Nanobody designs against an orphan protein from Reinekea

The target was an orphan protein from Reinekea, and the sequence used may represent just one of its domains. The binder was a nanobody (VHH) of 113 residues.

Target sequence: MNRIGLGSLIMTSVILCACASDPVMETADNETSTPQVPSVIFLQYLNQQAPILICNQDPQVACLNMPTSLCQASVQASAERCGPELLKAWPASFAENQANATRYAQEYRNCLLQDWVDEYGLQTARLEACGIQLPPSSESTP

Starting nanobody: QVQLVESGGGLVQPGRSLRLSCAASGYRVSLGHSAWYRQAPGKQRELVASITRRGRLNYADSVKGRFTISRDNGKNTVYLQMNSLKPEDTAVYYCNVNIGQYWGQGTQVTVSS

Predicted starting complex, target first:
């Protein structure tokens, strides 16, 4: 969802690259200079930001036309259910880059929206009308 | 089309009880989230109680232990049992189903001597 929150860590890797026109810098950075993000820390960041990013700043969620207080309470409740499941699926840590931040933020968002379908009965047609497509594999296991 | 009809409001003395009903048509309350909201004059509408599709309950702190939300799937009706009513419970009470999508017209509850 919100890739910008991790941009500074990606810039650290780019800074090392920008400082190194020298071949020695290339050998120094490939395995040891890539920062790792513990999945628990990234999840804590997402949990802290999600009520704002999901309920106030996500146009597709805004299309659902939920009262803000209901959206925020639902995000918090769904995040409590999603956290343990996401941590089981995520590695203990992952390389800090934009692709990973985007991937895990999207998995987090998809888990919240799927929880709204499963727990709260949000219709998938209502999601689709707002441009939201959820991965179908999670619904094959009733 | 979905219609929600609230009933059971009225004028009562403090300490008394009321039971609000929200009879739904065109939407099966067993399929989703149902909630009661209230709005007092000059205040924003606030969530009072809710029940998820799977039956998980939530209450505002100001009503915990006094109010009970329930759902009768056979009658397609959502209830709010309101015990030990206080003057600050005075408000228009609104039924909501399907996560903010469908709303009733509201029923007045007035608690005063």
């Amino acid at each position: 969802m919100n890739r910008i929150g991790l941009g500074s860590l990606i810039m650290t890797s780019v800074i090392l690259c920008a400082c190194a026109s020298d071949p020695v810098m290339e050998t120094a950075d490939n395995e040891t200079s890539t920062p790792q993000v513990p999945s628990v820390i990234f999840l804590q960041y997402l949990n802290q930001q999600a009520p704002i990013l999901i309920c106030n700043q996500d146009p597709q969620v805004a299309c659902l036309n939920m009262p803000t207080s209901l959206c925020q309470a639902s995000v918090q409740a769904s995040a409590e259910r999603c956290g343990p499941e996401l941590l089981k699926a995520w590695p203990a840590s992952f390389a800090e880059n934009q692709a990973n931040a985007t991937r895990y933020a999207q998995e987090y968002r998809n888990c919240l929206l799927q929880d709204w379908v499963d727990e709260y009965g949000l219709q998938t047609a209502r999601l689709e009308a707002c441009g939201i497509q959820l991965p179908p594999s999670s619904e094959s296991t009733p | 089309q979905v219609q929600l009809v609230e009933s059971g409001g009225g004028l009562v003395q403090p300490g008394r009880s009321l039971r609000l009903s929200c009879a739904a048509s065109g939407y099966r309350v067993s399929l989703g989230h149902s909630a009661w909201y209230r709005q007092a004059p000059g205040k924003q509408r606030e969530l009072v109680a809710s029940i998820t599709r799977r039956g998980r309950l939530n209450y505002a702190d100001s009503v915990k232990g006094r109010f009970t939300i329930s759902r009768d799937n056979g009658k397609n009706t959502v209830y709010l049992q309101m015990n030990s009513l206080k003057p600050e419970d005075t408000a228009v009470y609104y039924c909501n189903v399907n996560i903010g999508q469908y709303w009733g017209q509201g029923t007045q509850v007035t608690v005063s001597s």

Residues are numbered sequentially along each chain, without an antibody numbering scheme. The site on the target comprised a loop and helix spanning N65 to A77, together with a helix and loop stretch from D115 to R126. It offered nonpolar side chains such as M66, P67, L70 and L122, the aromatic W116 and Y120, and the acidic D115, D118 and E119.

All structures and effects on binding described here came from computation, and none was measured in an experiment. Each design added a single replacement to the working design, meaning the best one so far, and was compared with it.

Design 1. The replacement H33L, in CDR1, increased predicted affinity. The binder's histidine had packed against target L70 and Y120, with a hydrogen bond between its backbone and that of Y120. Leucine kept all of this, so the contacts alone did not explain the gain. A nonpolar side chain may simply have suited these neighbours better than a polar imidazole ring, which is costlier to remove from water. H33L entered the working design.

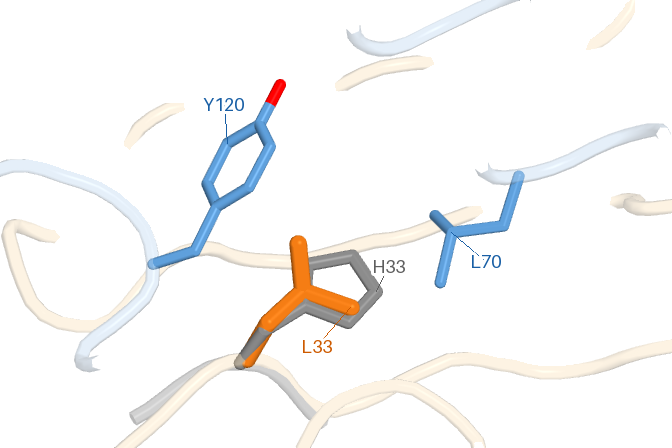
H33L beside target L70 and Y120, with the old side chain in gray, the new one in orange and target residues in blue. The close-ups each come from a single predicted structure, whose polar contacts are dashed; the description keeps to bonds found in a majority of the models.

Design 2. T52L, in CDR2, was predicted to weaken binding. Threonine had hydrogen-bonded to target E119 while resting against E119 and Y120. Leucine maintained the packing but had no hydroxyl to supply the bond, and binder R56 also stopped packing against E119. A small polar residue probably fitted better beside this carboxylate than a larger hydrocarbon. T52 was retained.

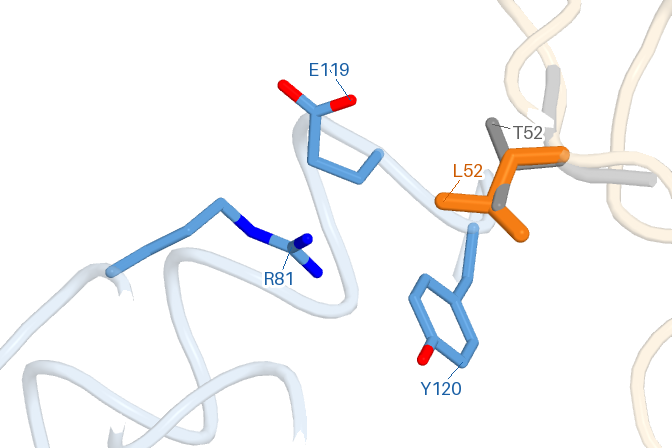
T52L shown with target R81, E119 and Y120.

Design 3. With I99F, in CDR3, the nanobody was predicted to bind more tightly. Isoleucine had lain against target M66, Y120 and L122. Phenylalanine kept those partners and also reached G121, although its backbone no longer hydrogen-bonded to target R126. Elsewhere, binder Y37 traded its packing on target P67 for hydrogen bonds to S69 and the L70 backbone, and binder T52 gained a bond to the backbone of target E119. Binder R54 lost its packing on target D118, and binder N98 its bond to target Q123. The broad ring plausibly covered the nonpolar surface better, though the surrounding shifts may also have contributed. The working design now carried H33L and I99F.

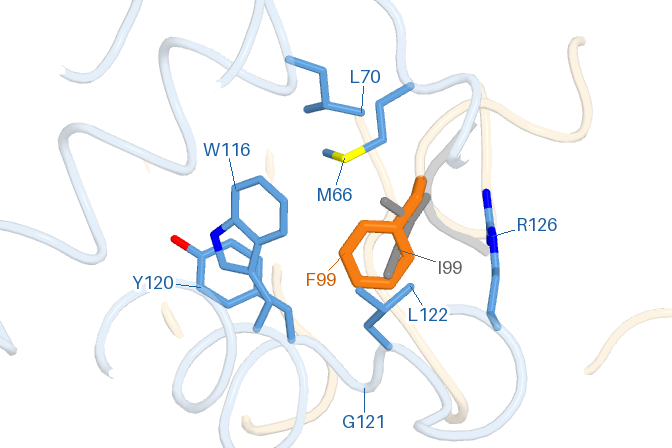
I99F among target M66, L70, W116, Y120, G121, L122 and R126.

Design 4. R54E, in CDR2, was predicted to be strongly deleterious. The binder's arginine had hydrogen-bonded to the backbone of target D118, packed against E119 and formed a main-chain hydrogen bond with E119. With glutamate, the complex could not be modelled reliably, so there were no new contacts to compare. Repulsion was a likely cause, since the replacement put a negative charge next to acidic target residues. R54 stayed.

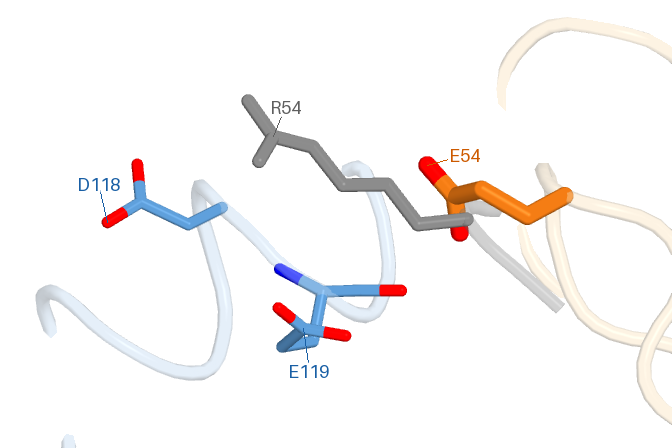
R54E next to target D118 and E119.

Design 5. Predicted affinity fell sharply with R56F, also in CDR2. In the working design, this arginine formed a salt bridge with target D115, a hydrogen bond to Y120 and a backbone hydrogen bond to E119. It also packed against target E119 and R81, despite sharing the positive charge of R81. Phenylalanine made no consistent contact with the target, and binder T52 lost its bond to the E119 backbone. New contacts from binder N98 to target Q123 and from binder F99 to target W116 apparently did not make up for the polar network. The replacement was dropped.

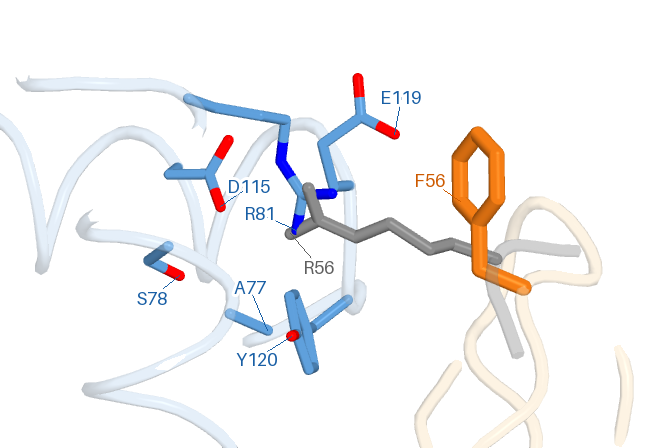
R56F with target A77, S78, R81, D115, E119 and Y120.

Design 6. R56T scored far below the working design in the calculation. Threonine hydrogen-bonded to target E119 but lacked arginine's salt bridge to D115, its bond to Y120 and its packing on R81 and E119. Binder F99 moved off target G121 and onto S74, while binder R54 and N98 regained contacts with target D118 and Q123, respectively. In this working design, a short neutral side chain seemed unable to stand in for arginine's extensive contacts, and R56 was kept.

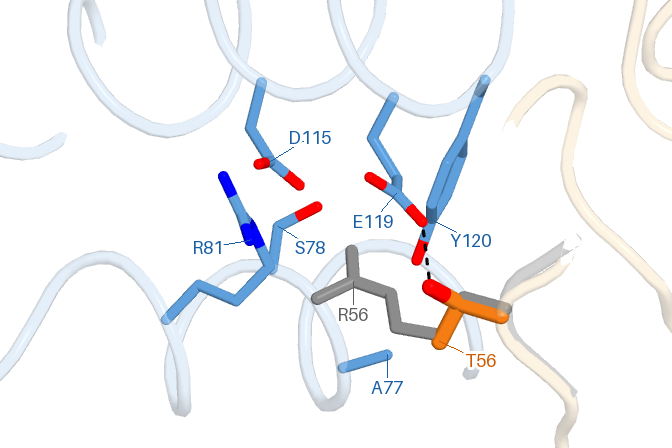
R56T near target R81, D115, E119 and Y120.

Design 7. F99M, in CDR3, was predicted to weaken binding greatly. Like phenylalanine, methionine packed against target M66, Y120 and L122. It lost G121 but added W116 and a backbone hydrogen bond to R126. In CDR2, binder T52 lost its bond to the backbone of target E119, and binder R53 came away from target G121. These mixed changes did not account for so large a drop, although a flexible chain may have filled the space less well than a rigid ring. F99 remained.

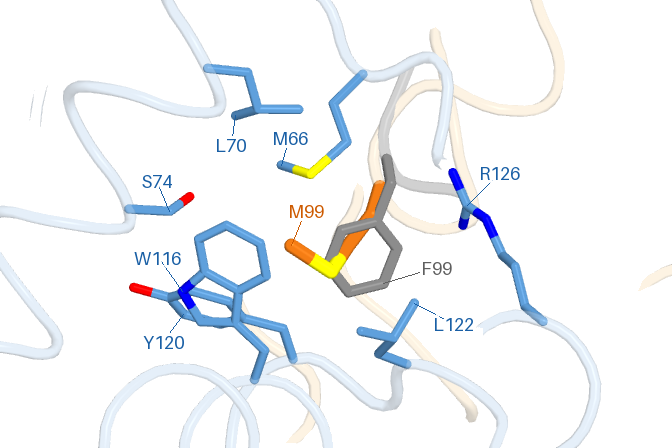
F99M surrounded by target M66, L70, S74, W116, Y120, L122 and R126.

Design 8. The replacement A35F, in CDR1, caused a large decrease in predicted affinity. The binder's alanine had only grazed target L70, and with phenylalanine no dependable binding arrangement emerged. A light contact evidently need not mean spare room: the ring may have crowded L70 or neighbouring residues of the nanobody itself. Alanine was retained.

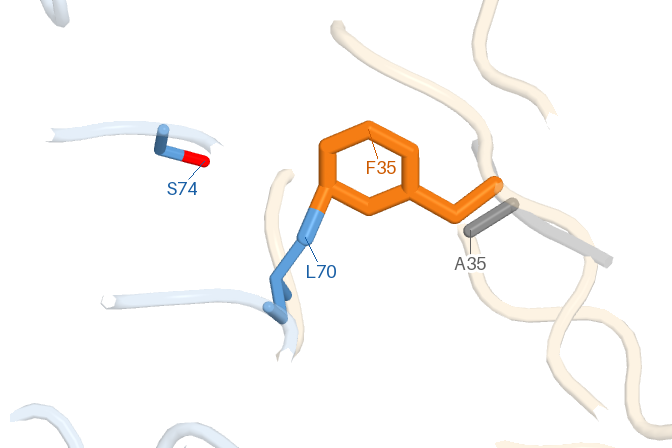
A35F facing target L70 and S74.

Design 9. With R56Y, in CDR2, the nanobody was predicted to bind much more weakly. The arginine's contacts with target R81, D115, E119 and Y120 could not be compared with tyrosine's, because the modelled placement of the variant was too uncertain. Tyrosine can donate a hydrogen bond, but its stiff, uncharged ring, like that of phenylalanine, seemed a poor match for this charged surface. The working design was unchanged.

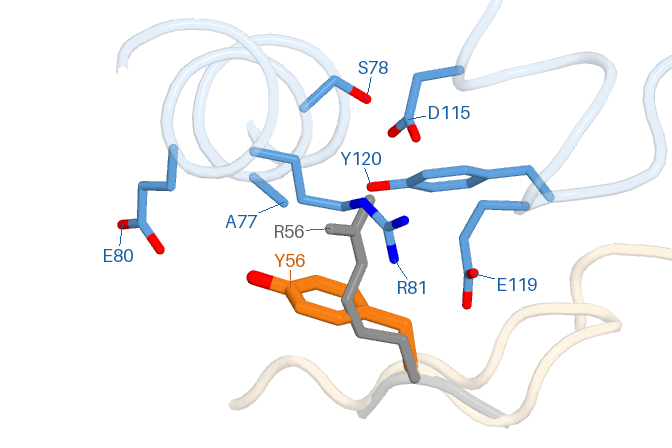
R56Y laid onto the earlier design's pose, with target E80, R81, D115, E119 and Y120.

Design 10. L33V, in CDR1, was predicted to strengthen binding greatly. Valine kept leucine's packing and main-chain hydrogen bond with target Y120 but no longer touched L70. Instead, binder A35 and F99 packed against target L70, and binder Y37 returned to target P67. Binder R56 moved away from the like charge of target R81, while binder T52 lost its bond to the backbone of target E119 and F99 left target G121. The shorter nonpolar side chain may have let the surfaces settle more closely around L70. V33 was carried forward alongside F99.

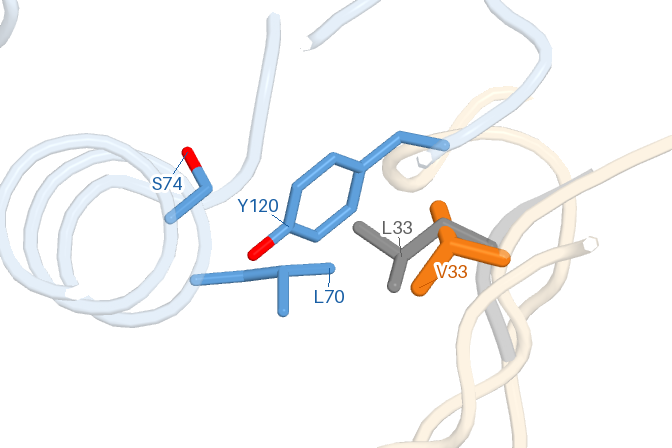
L33V with target L70, S74 and Y120.

Design 11. F99W, in CDR3, scored far below the new working design in the calculation. Binder F99 now packed against target M66, L70, S74, W116, Y120 and L122, and its backbone hydrogen-bonded to R126. Tryptophan lost L70, S74 and that bond. Binder N98 also lost its backbone bond to target R126, and binder A35 and Y37 stopped packing on target L70 and P67, respectively. Although binder V33 picked up L70, the larger ring appeared to disturb the fit around it. F99 was kept.

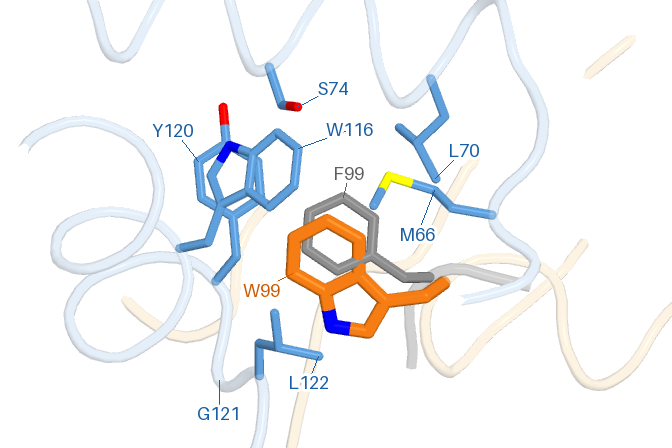
F99W among target M66, L70, S74, W116, Y120, G121 and L122.

Design 12. N96R, in CDR3, was predicted to be highly deleterious. Asparagine had made only faint contact with target P67 and L70. Arginine packed against P67, but binder Y37 lost both its own packing on P67 and its hydrogen bond to the L70 backbone, and binder A35 lost L70. Binder V33 gained contact with target L70, and binder R53 and R54 with target E119. The long, charged side chain probably displaced better contacts on a nonpolar patch that offered it no opposite charge. N96 stayed.

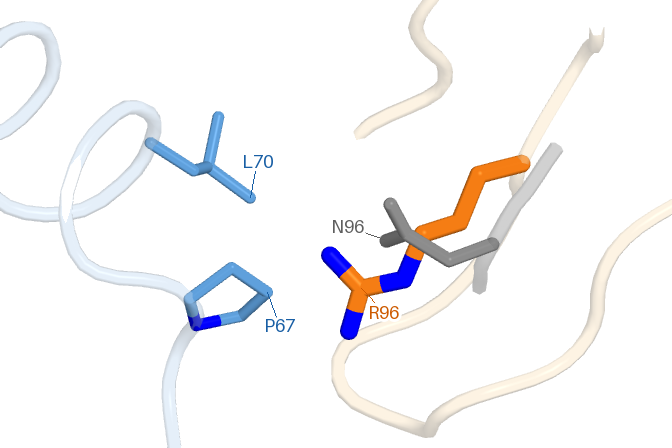
N96R beside target P67 and L70.

Design 13. Predicted affinity decreased steeply with F99G. The replacement removed the CDR3 ring that had lain against target M66, L70, S74, W116, Y120 and L122, and no trustworthy model of the complex resulted. Glycine presumably left this surface uncovered and may also have loosened the loop. It was not adopted.

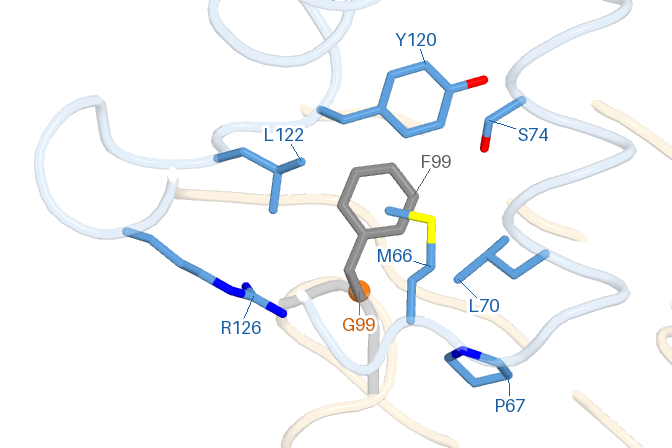
F99G with target M66, P67, L70, S74, Y120, L122 and R126.

Design 14. With F99Y, the nanobody was predicted to bind far more weakly. Tyrosine added only a hydroxyl to the ring, yet the variant could not be placed on the target with confidence. With no new contacts to inspect, the cause remained uncertain. The largely nonpolar pocket around target M66, W116 and L122 may have lacked either the room or a hydrogen-bonding partner for that hydroxyl. Phenylalanine was retained.

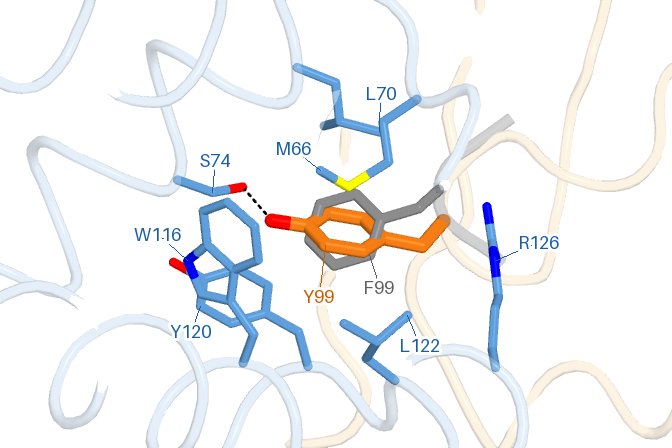
F99Y amid target M66, L70, S74, W116, Y120, L122 and R126.

Design 15. R56N, in CDR2, was predicted to be roughly neutral. In the V33 working design, the arginine formed salt bridges with target D115 and E119 and packed against E119. Asparagine kept the packing and hydrogen-bonded to E119. The salt bridges thus seemed to offer little over a neutral polar contact in this setting. With no clear gain, R56 remained.

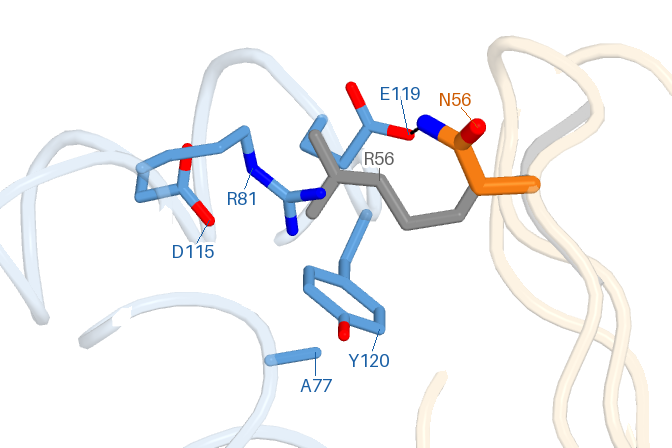
R56N near target A77, R81, D115, E119 and Y120.

Design 16. R56T, this time made alongside V33, left predicted affinity about the same. Threonine exchanged arginine's salt bridges and packing for a hydrogen bond to target E119, the same bond it had made in design 6. There, alongside L33, the replacement had been very costly, but the arginine it removed had also engaged target Y120 and R81. The shift that came with V33 may have made the interface less reliant on binder position 56. The working design kept R56.

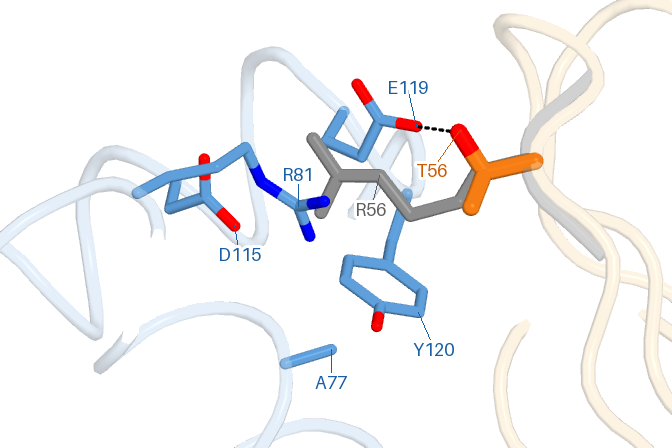
R56T shown with target A77, R81, D115, E119 and Y120.

Design 17. F99L, in CDR3, decreased predicted affinity. Leucine preserved the packing on target M66, L70, Y120 and L122 and the backbone bond to R126, but did not reach S74 or W116. Binder A35 lost contact with target L70, binder R53 with target G121, and binder R54 lost its main-chain bond with target E119. Leucine appeared to have suitable chemistry but to fill the pocket less completely. F99 stayed.

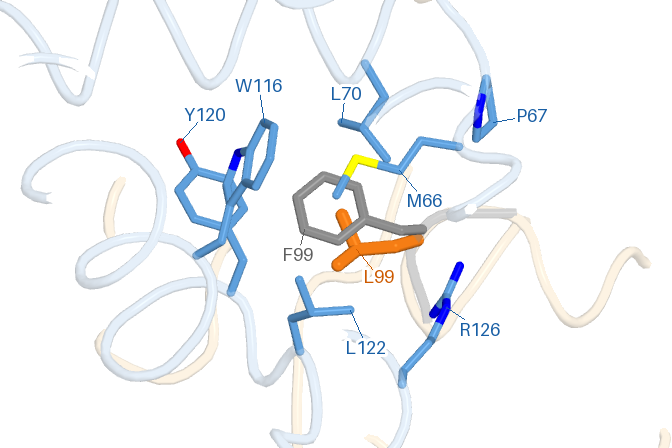
F99L among target M66, P67, L70, W116, Y120, L122 and R126.

Design 18. G100R, in CDR3, was predicted to weaken binding substantially. Glycine had only brushed target P67, whereas arginine lay against target R126, bringing like charges together. Binder R56 also drew near target R81 again, and binder Q101 took over from Y37 in packing on target P67. Charge repulsion was a plausible cause, perhaps along with the loss of glycine's backbone freedom. G100 was retained.

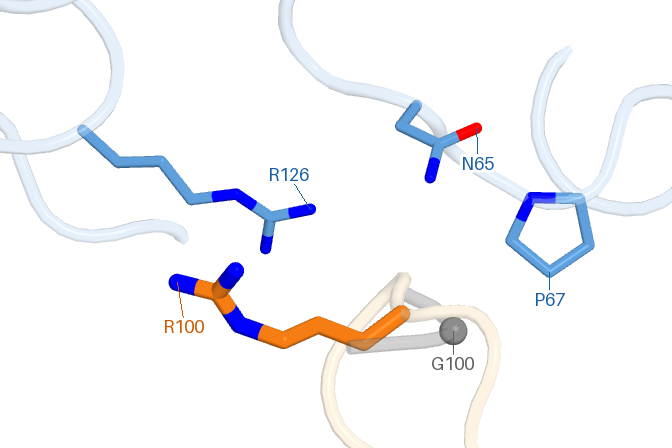
G100R next to target N65, P67 and R126.

The best overall was design 10, which differed from the starting nanobody by H33V and I99F. Its predicted affinity was far higher than that of the start, and its interface was modelled with confidence.

Final nanobody: QVQLVESGGGLVQPGRSLRLSCAASGYRVSLGVSAWYRQAPGKQRELVASITRRGRLNYADSVKGRFTISRDNGKNTVYLQMNSLKPEDTAVYYCNVNFGQYWGQGTQVTVSS

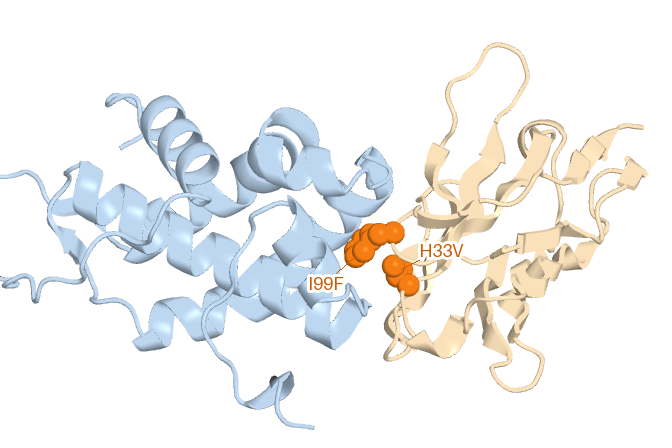
The whole final complex, with the target in pale blue, the binder in pale orange and the side chains that differ from the start as orange spheres.

Taken together, the predictions favored a close nonpolar fit around target M66, L70, W116, Y120 and L122. At binder position 99, phenylalanine did best, ahead of isoleucine, leucine, methionine, glycine, tyrosine and tryptophan. At binder position 33, they favored a compact nonpolar side chain against target Y120, with valine above leucine and leucine above histidine. Binder A35, Y37, L47 and W103 completed the surface over target P67, S69 and L70, although of these only A35 was varied.

Along the target's acidic D115, D118 and E119, the predictions favored polar or positive CDR2 residues: threonine at 52 and arginine at 54, supported by R53, which was not varied. Binder position 56 tolerated asparagine or threonine once V33 was present, whereas threonine and aromatic rings fared badly there alongside L33. The changes to avoid, on these predictions, were leucine at binder position 52, a negative charge at 54, a bulky ring at 35, and arginine at 96 or 100, where it could crowd target P67 or meet the like charge of target R126.